Nanobody variants against a Caudoviricetes helix-turn-helix protein

The starting design is a 123-residue nanobody that sits against a helical face of its target, a helix-turn-helix DNA binding domain protein from Caudoviricetes, using all three CDRs and part of its framework. Every structure and every effect on binding here is a computed prediction, not a measurement.

Target sequence: MATRVQVRKTSIDAAIGQRVASRLAALGMTQWDLAARLGLTQATVSRKLHGSRPWFATELVAVAGALGMGVGELFGERPAGAVVVGAGRVASLRG

Starting design: QVQLQESGGGLVQAGGSLRLSCTASGRDINLAFMGWFRQAPGKEREFVATVNWETGETDYADSVKGRFTISRDNAKNTVYLQMNSLKPEDTAVYYCAAITPEQNGGGRGFDYWGQGTQVTVSS

Folding the sequences together gives this model.
């Protein structure tokens, strides 16, 4: 059937890339800034951001740390709230 | 090189609607994502919405889900933001942005940005 619709989906890598790019924009960081933090070339970061190069798991952990995100946020999960509590309880701070 | 031009901003009453457009121009345009950000005075630039240019899949900030709709017209290299049920807190400069395979290393996250269009929502 020549007219069967091929379902095309955003790859997981491309979706992560878009979220990383969005966080960089919010932080006022360039692709060069991220590349320096990850030990990658800017060209490699660019390819990951638009989905033509995959992310390794270790890179995702590093990206999350560098950008003050939870790893789950890279996959589209709602940010887990973290509150610094000054009333005698310790809570995780998320950036 | 890609140039982005926003249009459609303006003054609107709370509860009203407005549609923004952003057209990409240049030679051999190849878009991966287009999206909208906004920035109110004294605040950081905030993500609003994106669309995957190839698939049409969308993503939205929680603050605009159900009120804003992003769409694209591939033939015109144009992305739209339909904004309904506008609130005074939606007042901001709205920026169009694009991710492309043809990198622009000086870009802040996204490779290309428009100049911005003002949206003002009066109470």
């Amino acid at each position: 059937m020549a007219t069967r619709v091929q379902v095309r989906k955003t790859s997981i890598d491309a979706a992560i890339g878009q979220r990383v790019a969005s966080r960089l924009a919010a932080l006022g960081m360039t692709q060069w800034d991220l590349a320096a933090r990850l030990g990658l070339t800017q060209a490699t970061v660019s390819r990951k951001l638009h989905g033509s190069r995959p992310w390794f798991a270790t890179e995702l952990v590093a990206v999350a740390g560098a950008l003050g995100m939870g790893v789950g946020e890279l996959f589209g999960e709602r940010p887990a709230g973290a509150v610094v509590v000054g009333a005698g309880r310790v809570a995780s701070l998320r950036g | 090189q890609v140039q982005l031009q926003e249009s459609g901003g303006g003054l609107v009453q709370a509860g009203g609607s407005l549609r923004l457009s952003c057209t990409a121009s240049g030679r051999d345009i190849n878009l991966a994502f287009m999206g909208w950000f906004r920035q109110a005075p004294g605040k950081e630039r905030e993500f609003v919405a994106t669309v995957n240019w190839e698939t049409g899949e969308t993503d939205y900030a929680d603050s605009v889900k159900g009120r804003f709709t992003i769409s694209r017209d591939n033939a015109k290299n144009t992305v739209y933001l339909q904004m309904n049920s506008l609130k005074p807190e939606d007042t901001a400069v709205y920026y169009c942005a694009a991710i492309t395979p043809e990198q622009n290393g000086g870009g802040r996250g996204f490779d290309y940005w428009g100049q911005g269009t003002q949206v003002t929502v009066s109470s």

Numbering is sequential along each chain rather than by an antibody scheme, and residues belong to the binder unless labelled as the target's.

Framework residues F37, F47 and W113, together with F110 of CDR3, cover the helical patch of target A21, S22 and A25. Earlier along that helix, F33 of CDR1 and T50 of CDR2 meet target Q18, and D59 forms a salt bridge with target R19. Other CDR2 residues reach target R8, K9 and T10, while CDR3 extends to target G28, M29, Q31, A43 and H50. This design is the current lead at the outset.

Variant 1. The predicted effect of R108Q/D111Q on binding is strongly detrimental. In the current lead, R108 hydrogen bonds to the backbone of target G28, and D111 to target Q31. Glutamine can still form hydrogen bonds, but it removes the charge from both CDR3 positions and changes their reach. No reliable pose emerges, so the loss cannot be traced to either contact.

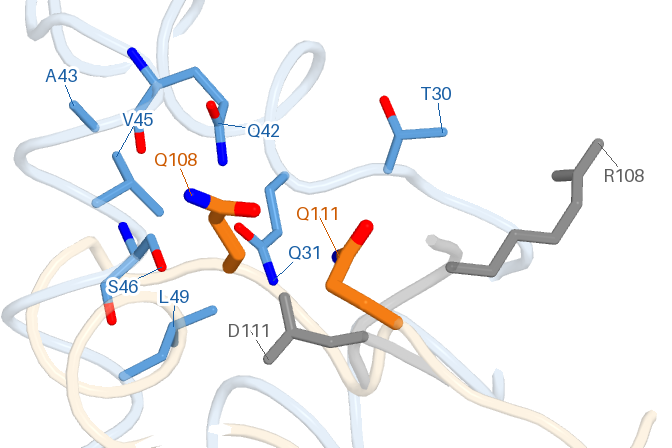
R108Q/D111Q laid onto the earlier design's pose, with old side chains in gray, new ones in orange and target residues, including T30, Q31 and Q42, in blue. Here and below, any dashes link polar atoms that lie close in one sampled model; the text counts only contacts that most of the models share.

Variant 2. Think of T55I/G105D as a large downgrade to predicted binding. T55 in CDR2 only grazes target R8, K9 and T10, and G105 in CDR3 lies lightly against target T30, Q31, W32 and Q42. Such slight contacts do not explain why the variant cannot be placed with confidence. Possibly CDR3 depends on the small size or flexibility of glycine here.

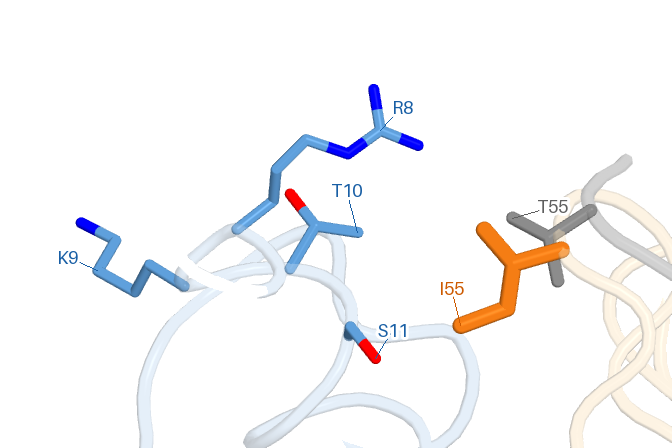
T55I beside target R8, K9, T10 and S11.

Variant 3. With T55D/Q103S in place, the binder is predicted to bind the target far less readily. An aspartate near target R8 and K9 looks complementary in charge, yet the complex has no dependable pose. Q103 in CDR3 rests against target A43 in the current lead, and serine may be too short to do so, although either change could be responsible.

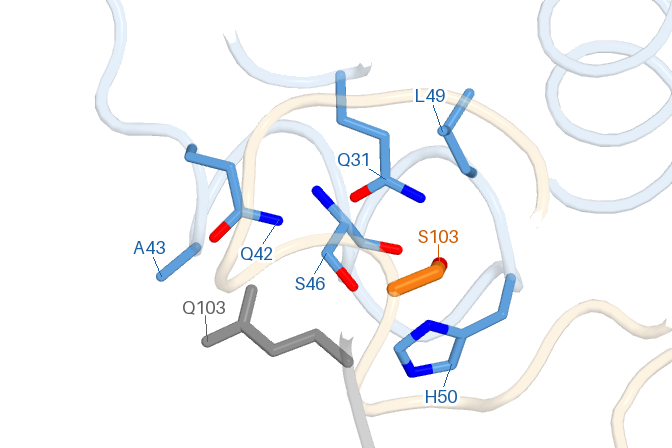
Q103S laid onto the earlier design's pose, near target Q42, A43 and S46.

Variant 4. Carrying E57Y/P101Q, the binder forms a predicted interaction stronger than that of the current lead. E57 in CDR2 contacts the target loop at K9 and T10. Y57 instead lies against target A15 and R19 on the helix, hydrogen bonding to that arginine and, through its backbone, to target Q18. In CDR3, Q101 only brushes target H50, where proline packed. F33 loses target A14, F110 loses target S22 and D111 loses its bond to target Q31. The new helix contacts plausibly outweigh these losses, though the changes are not tested separately. Both are carried forward as the current lead.

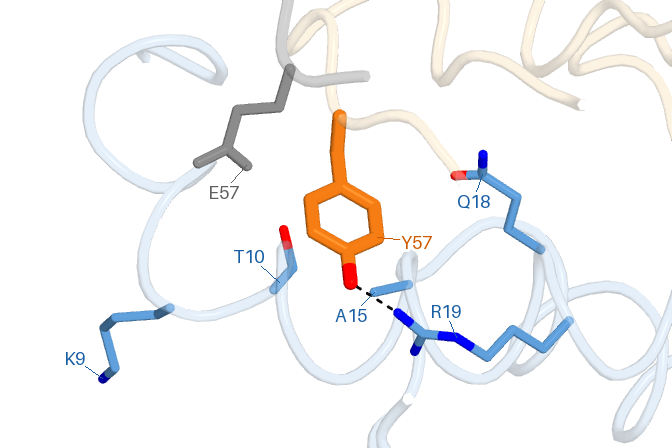
E57Y with target K9, T10, A15, Q18 and R19.

Variant 5. With F33I/Y57W, the binder is expected to bind about as well as the current lead. W57 still covers target A15 and R19, without tyrosine's hydrogen bond to the arginine. I33 keeps target Q18 and trades target G17 and L49 for H50. In CDR3, G105 loses its bond to target Q31, while G109 and D111 gain bonds to it. These exchanges appear to balance, and neither change is kept.

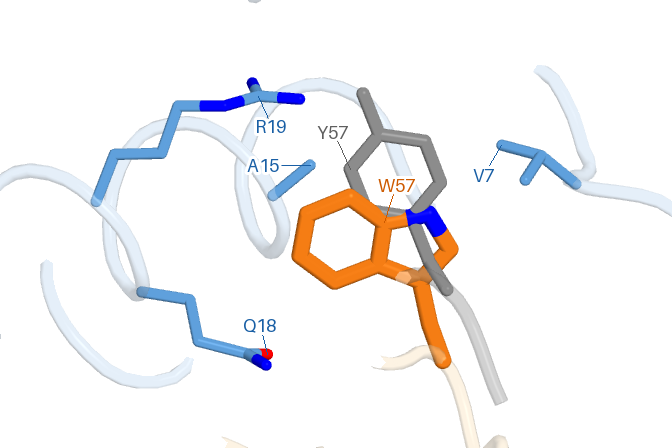
Y57W with target V7, A15, Q18 and R19.

Variant 6. F33L/D59Y renders the binder much less sticky toward the target in the prediction, with no trustworthy pose. D59 in CDR2 pairs with the positive charge of target R19, which a neutral tyrosine cannot do. Leucine also replaces the ring that lies against target G17, Q18 and L49. Since position 33 accepts isoleucine in variant 5, the lost salt bridge is the likelier cause.

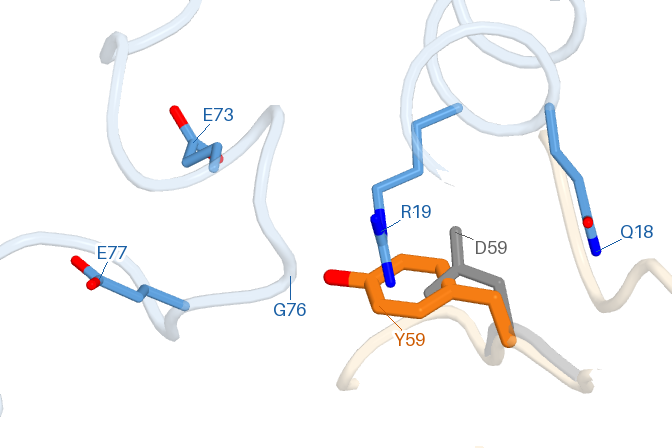
D59Y laid onto the earlier design's pose, near target Q18, R19, E73 and E77.

Variant 7. The computed effect of F33Y/N52D on binding is severely detrimental. Tyrosine adds a hydroxyl to a ring already packed against target G17, Q18 and L49. Aspartate puts a charge where N52 of CDR2 just reaches target A14 and Q18. Either group could be costly to bury without a partner, but the variant's placement is too uncertain to tell.

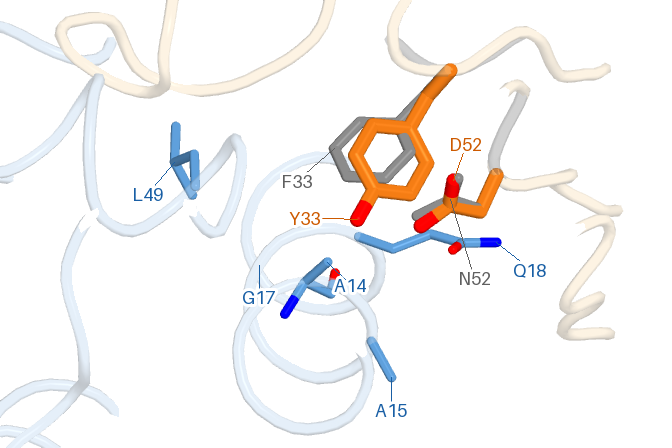
F33Y/N52D laid onto the earlier design's pose, near target A14, G17, Q18 and L49.

Variant 8. I99K/G105L amounts to a major downgrade to predicted binding, and no clear pose remains. In CDR3 of the current lead, I99 packs against target H50, and G105 makes a backbone-to-backbone hydrogen bond with target Q31. Lysine brings charge to a packing position, and leucine adds bulk where the two main chains approach closely. Either could unseat the loop.

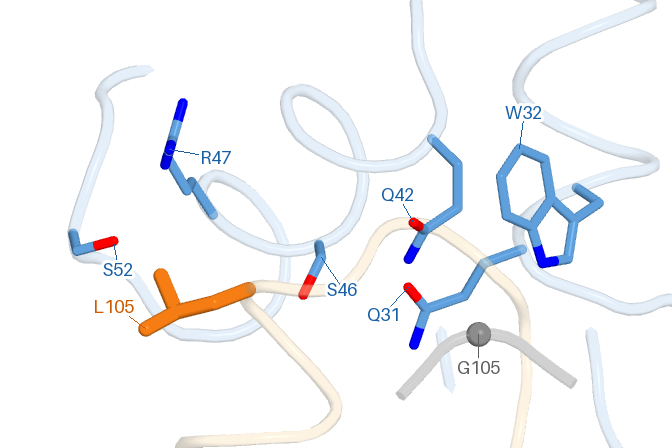
G105L laid onto the earlier design's pose, near target Q31, W32 and Q42.

Variant 9. Given E54Y/N104S, the binder is expected to bind the target much less readily. E54 of CDR2 skims target R4 and V7, and N104 of CDR3 skims target Q31 and Q42. The variant has no reliable pose, which these marginal contacts do not account for. Losing the attraction between glutamate and the target's basic N-terminal stretch is one possibility.

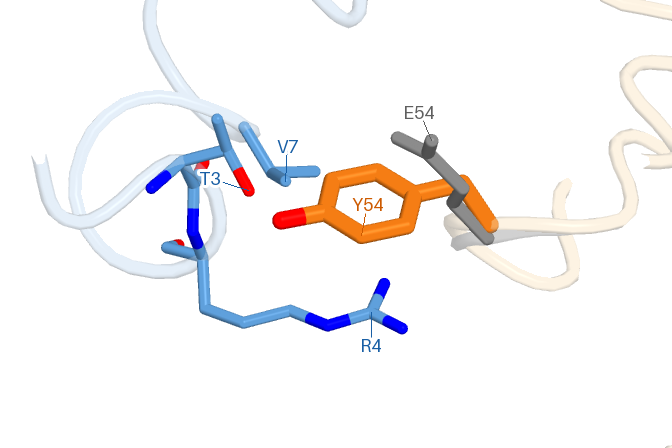
E54Y laid onto the earlier design's pose, near target T3, R4 and V7.

Variant 10. Carrying Y57F/T58V, the binder forms a modelled interaction that roughly matches that of the current lead. F57 retains the packing against target A15 and R19 and the backbone bond to target Q18, losing only the hydrogen bond to the arginine. This suggests that the ring matters more than its hydroxyl here. V58, like threonine, hardly reaches target Q18. The current lead stays.

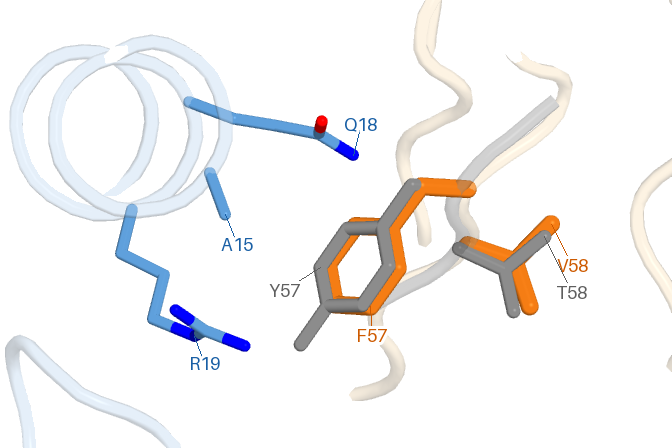
Y57F/T58V with target A15, Q18 and R19.

Variant 11. With G106N/G109D, the binder is predicted to bind far less avidly and cannot be placed reliably. In CDR3, G109 bonds backbone to backbone with target M29, while G106 sits at the edge of target T30 and W32. Glycine permits tight turns and close approach, so the added side chains may distort the loop or hold it off the target.

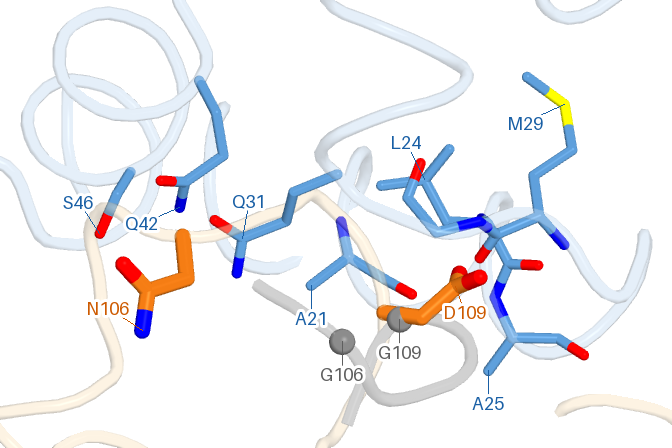
G106N/G109D laid onto the earlier design's pose, near target A25, M29, T30 and Q31.

Variant 12. As modelled, Y57N/Q101S leaves the binder less sticky toward the target. N57 keeps the backbone bond to target Q18 and adds another hydrogen bond to it, but gives up the contacts with target A15 and R19. S101 touches target H50 as lightly as glutamine does. The likely lesson is that a small polar side chain cannot stand in for a ring lying across this helix.

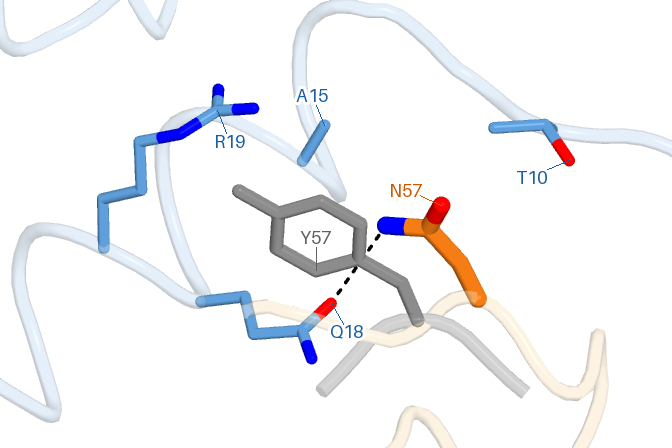
Y57N with target T10, A15, Q18 and R19.

Variant 13. The predicted effect of I99F/N104G on binding is detrimental. F99 packs against target L49 instead of target H50. G104 gains a backbone hydrogen bond to target Q42, and F110 regains target S22, so the contacts alone do not explain the decline. Leaving the histidine may matter, or an extra glycine may make CDR3 too flexible.

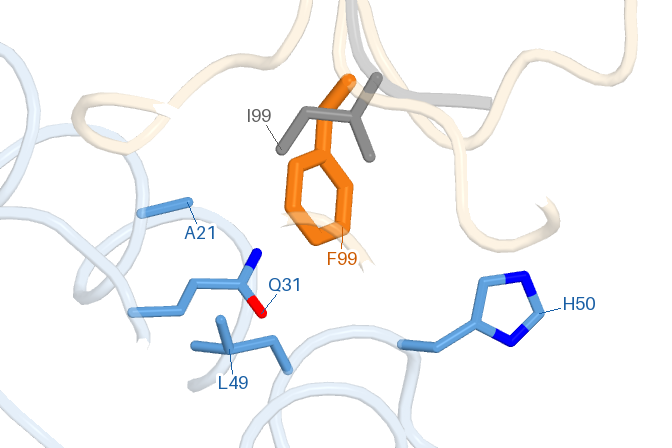
I99F with target A21, Q31, L49 and H50.

Variant 14. Think of T55P/F110Y as a steep downgrade to computed binding, with no convincing pose. F110 lies on target A21 and A25, whose methyl side chains offer a hydroxyl no partner. T55 makes only glancing contact with target V7 and S11, but proline restricts the backbone and could reshape CDR2. The two explanations cannot be separated.

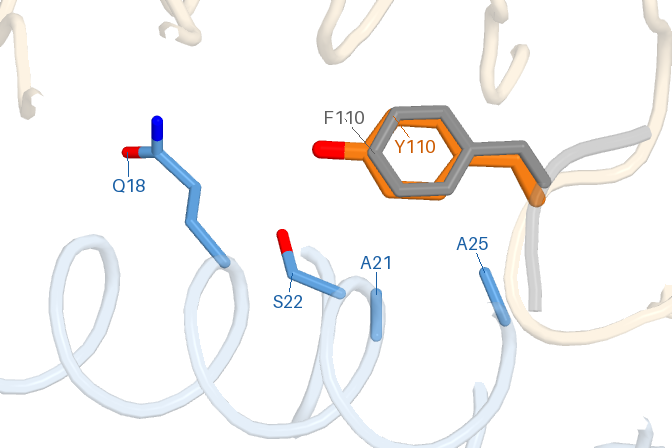
F110Y with target Q18, A21, S22 and A25.

Variant 15. With A32G/E54F in place, the binder is predicted to bind far less readily, and its position is uncertain. A32 of CDR1 is only just in reach of target H50, as E54 is of target R4 and V7, so the contacts say little. As in variant 9, an aromatic replaces E54, which hints that the glutamate is useful, though a second change is present each time.

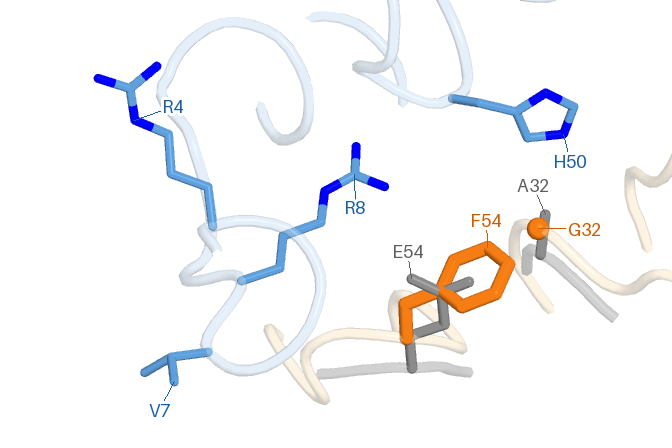
A32G/E54F with target R4, V7, R8 and H50.

Variant 16. Carrying F33I/Y57F, the binder forms a predicted interaction about equal to that of the current lead. I33 again meets target Q18 and H50, and F57 rests on target A15 and Q18 while letting go of target R19. T50 loses its packing and backbone bond with target Q18, and G109 gains a backbone bond to target Q31. The helix seems to tolerate this pair of hydrophobic replacements, but neither is kept.

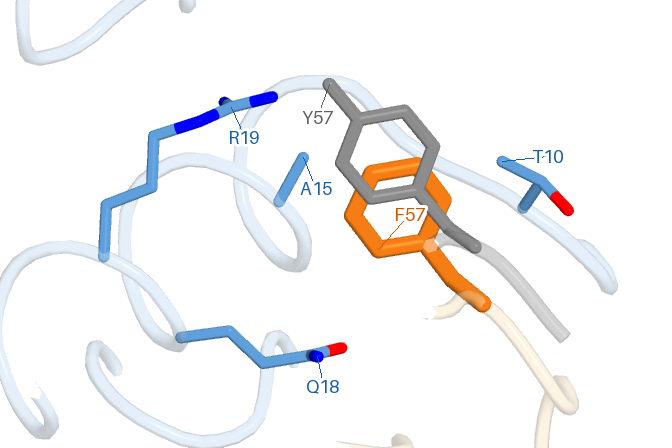
Y57F with target T10, A15, Q18 and R19.

Variant 17. With I99Y/G106R, the binder is expected to bind the target far more avidly. Where I99 packs only against target H50, Y99 lies among target A21, Q31, L49 and H50, and hydrogen bonds to target Q31 and S46, including the serine's backbone. R106 rests on target W32, whose indole ring suits an arginine. F33 also gains target A21 and Q103 gains a backbone bond to target Q42, while T50 and Y57 lose their backbone bonds to target Q18. The contrast with F99 in variant 13 suggests that the hydroxyl matters, but R106 may share the credit. Both changes join the current lead.

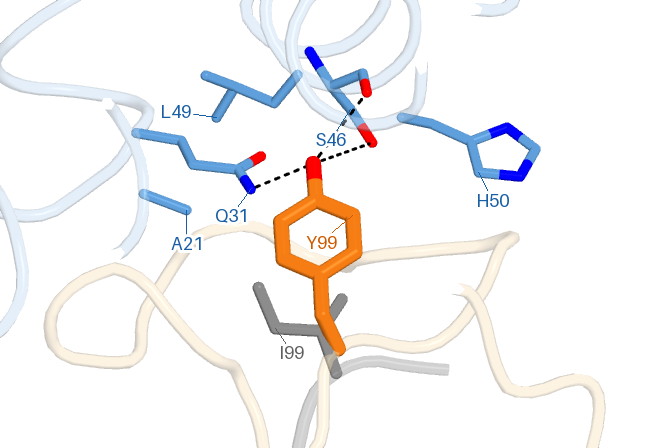
I99Y with target A21, Q31, S46, L49 and H50.

Variant 18. N52G/G105E is predicted to render the binder far less sticky toward the target, leaving no reliable pose. N52 only brushes target T10 and Q18, whereas G105 still holds the backbone of target Q31. Glutamate may crowd that approach. Aspartate, leucine and glutamate at position 105 all accompany large losses, which points to a need for glycine, although none is tested alone.

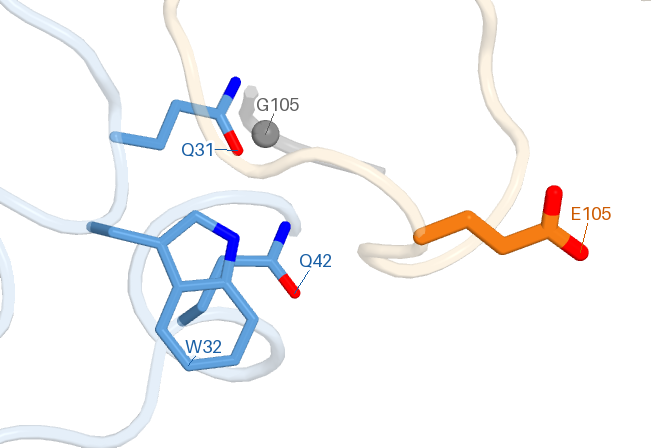
G105E laid onto the earlier design's pose, near target Q31, W32 and Q42.

Variant 19. The computed effect of T50I/Y57F on binding is strongly detrimental, and the complex cannot be placed with confidence. The changes remove hydroxyls from T50, which hydrogen bonds to target Q18, and Y57, which bonds to target R19. Y57F is tolerated in variants 10 and 16, so T50I is the main suspect. Those variants come from an earlier lead, however, and the tyrosine's bond may matter more now.

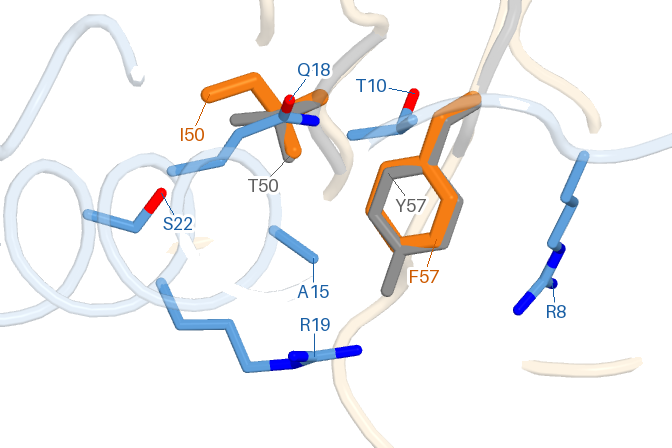
T50I/Y57F laid onto the earlier design's pose, near target T10, A15, Q18 and R19.

The best design overall is variant 17, which carries E57Y/I99Y/P101Q/G106R. Its interface is modelled with confidence, and its predicted binding is far better than that of the starting design.

Final design: QVQLQESGGGLVQAGGSLRLSCTASGRDINLAFMGWFRQAPGKEREFVATVNWETGYTDYADSVKGRFTISRDNAKNTVYLQMNSLKPEDTAVYYCAAYTQEQNGRGRGFDYWGQGTQVTVSS

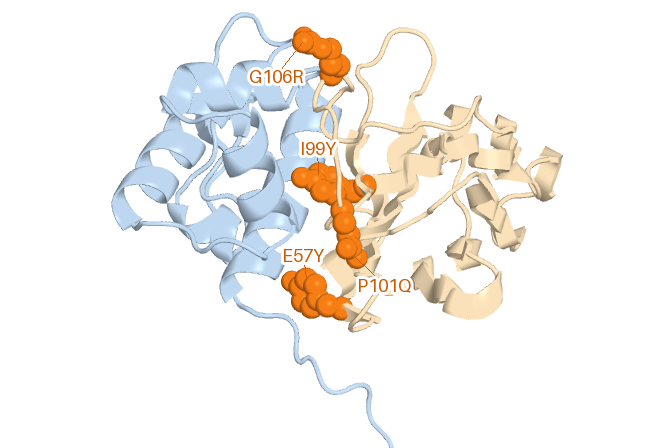
The whole final complex, with the target in pale blue, the binder in pale orange and the side chains that differ from the start as orange spheres.

Against this target, the predictions favor aromatic cover along the helix running from target A15 to A25. Position 57 does best with a ring, and tyrosine, phenylalanine and tryptophan fare similarly in the variant 4 background. Position 33 takes phenylalanine or, in that same background, isoleucine. F37, F47, F110 and W113 cover the small side chains of target A21, S22 and A25, although the framework positions are never varied. The helix's polar residues appear to want polar partners: threonine at 50 for target Q18 and aspartate at 59 for target R19.

In CDR3, the predictions favor tyrosine at 99, which both packs and hydrogen bonds among target Q31, S46, L49 and H50, together with arginine at 106 against target W32. They also favor keeping glycine at 105 and 109, where the binder's backbone pairs with that of target Q31 and M29.

Because every variant pairs two changes, the cautions are inferences. The predictions argue against adding side chains at 105 or 109, removing the polar groups at 50 and 59, adding hydroxyls to F33 or F110, and putting lysine or phenylalanine at 99. They also favor leaving E54, T55 and the R108 and D111 pair as they are, since even a lightly contacting loop residue may not be free to change.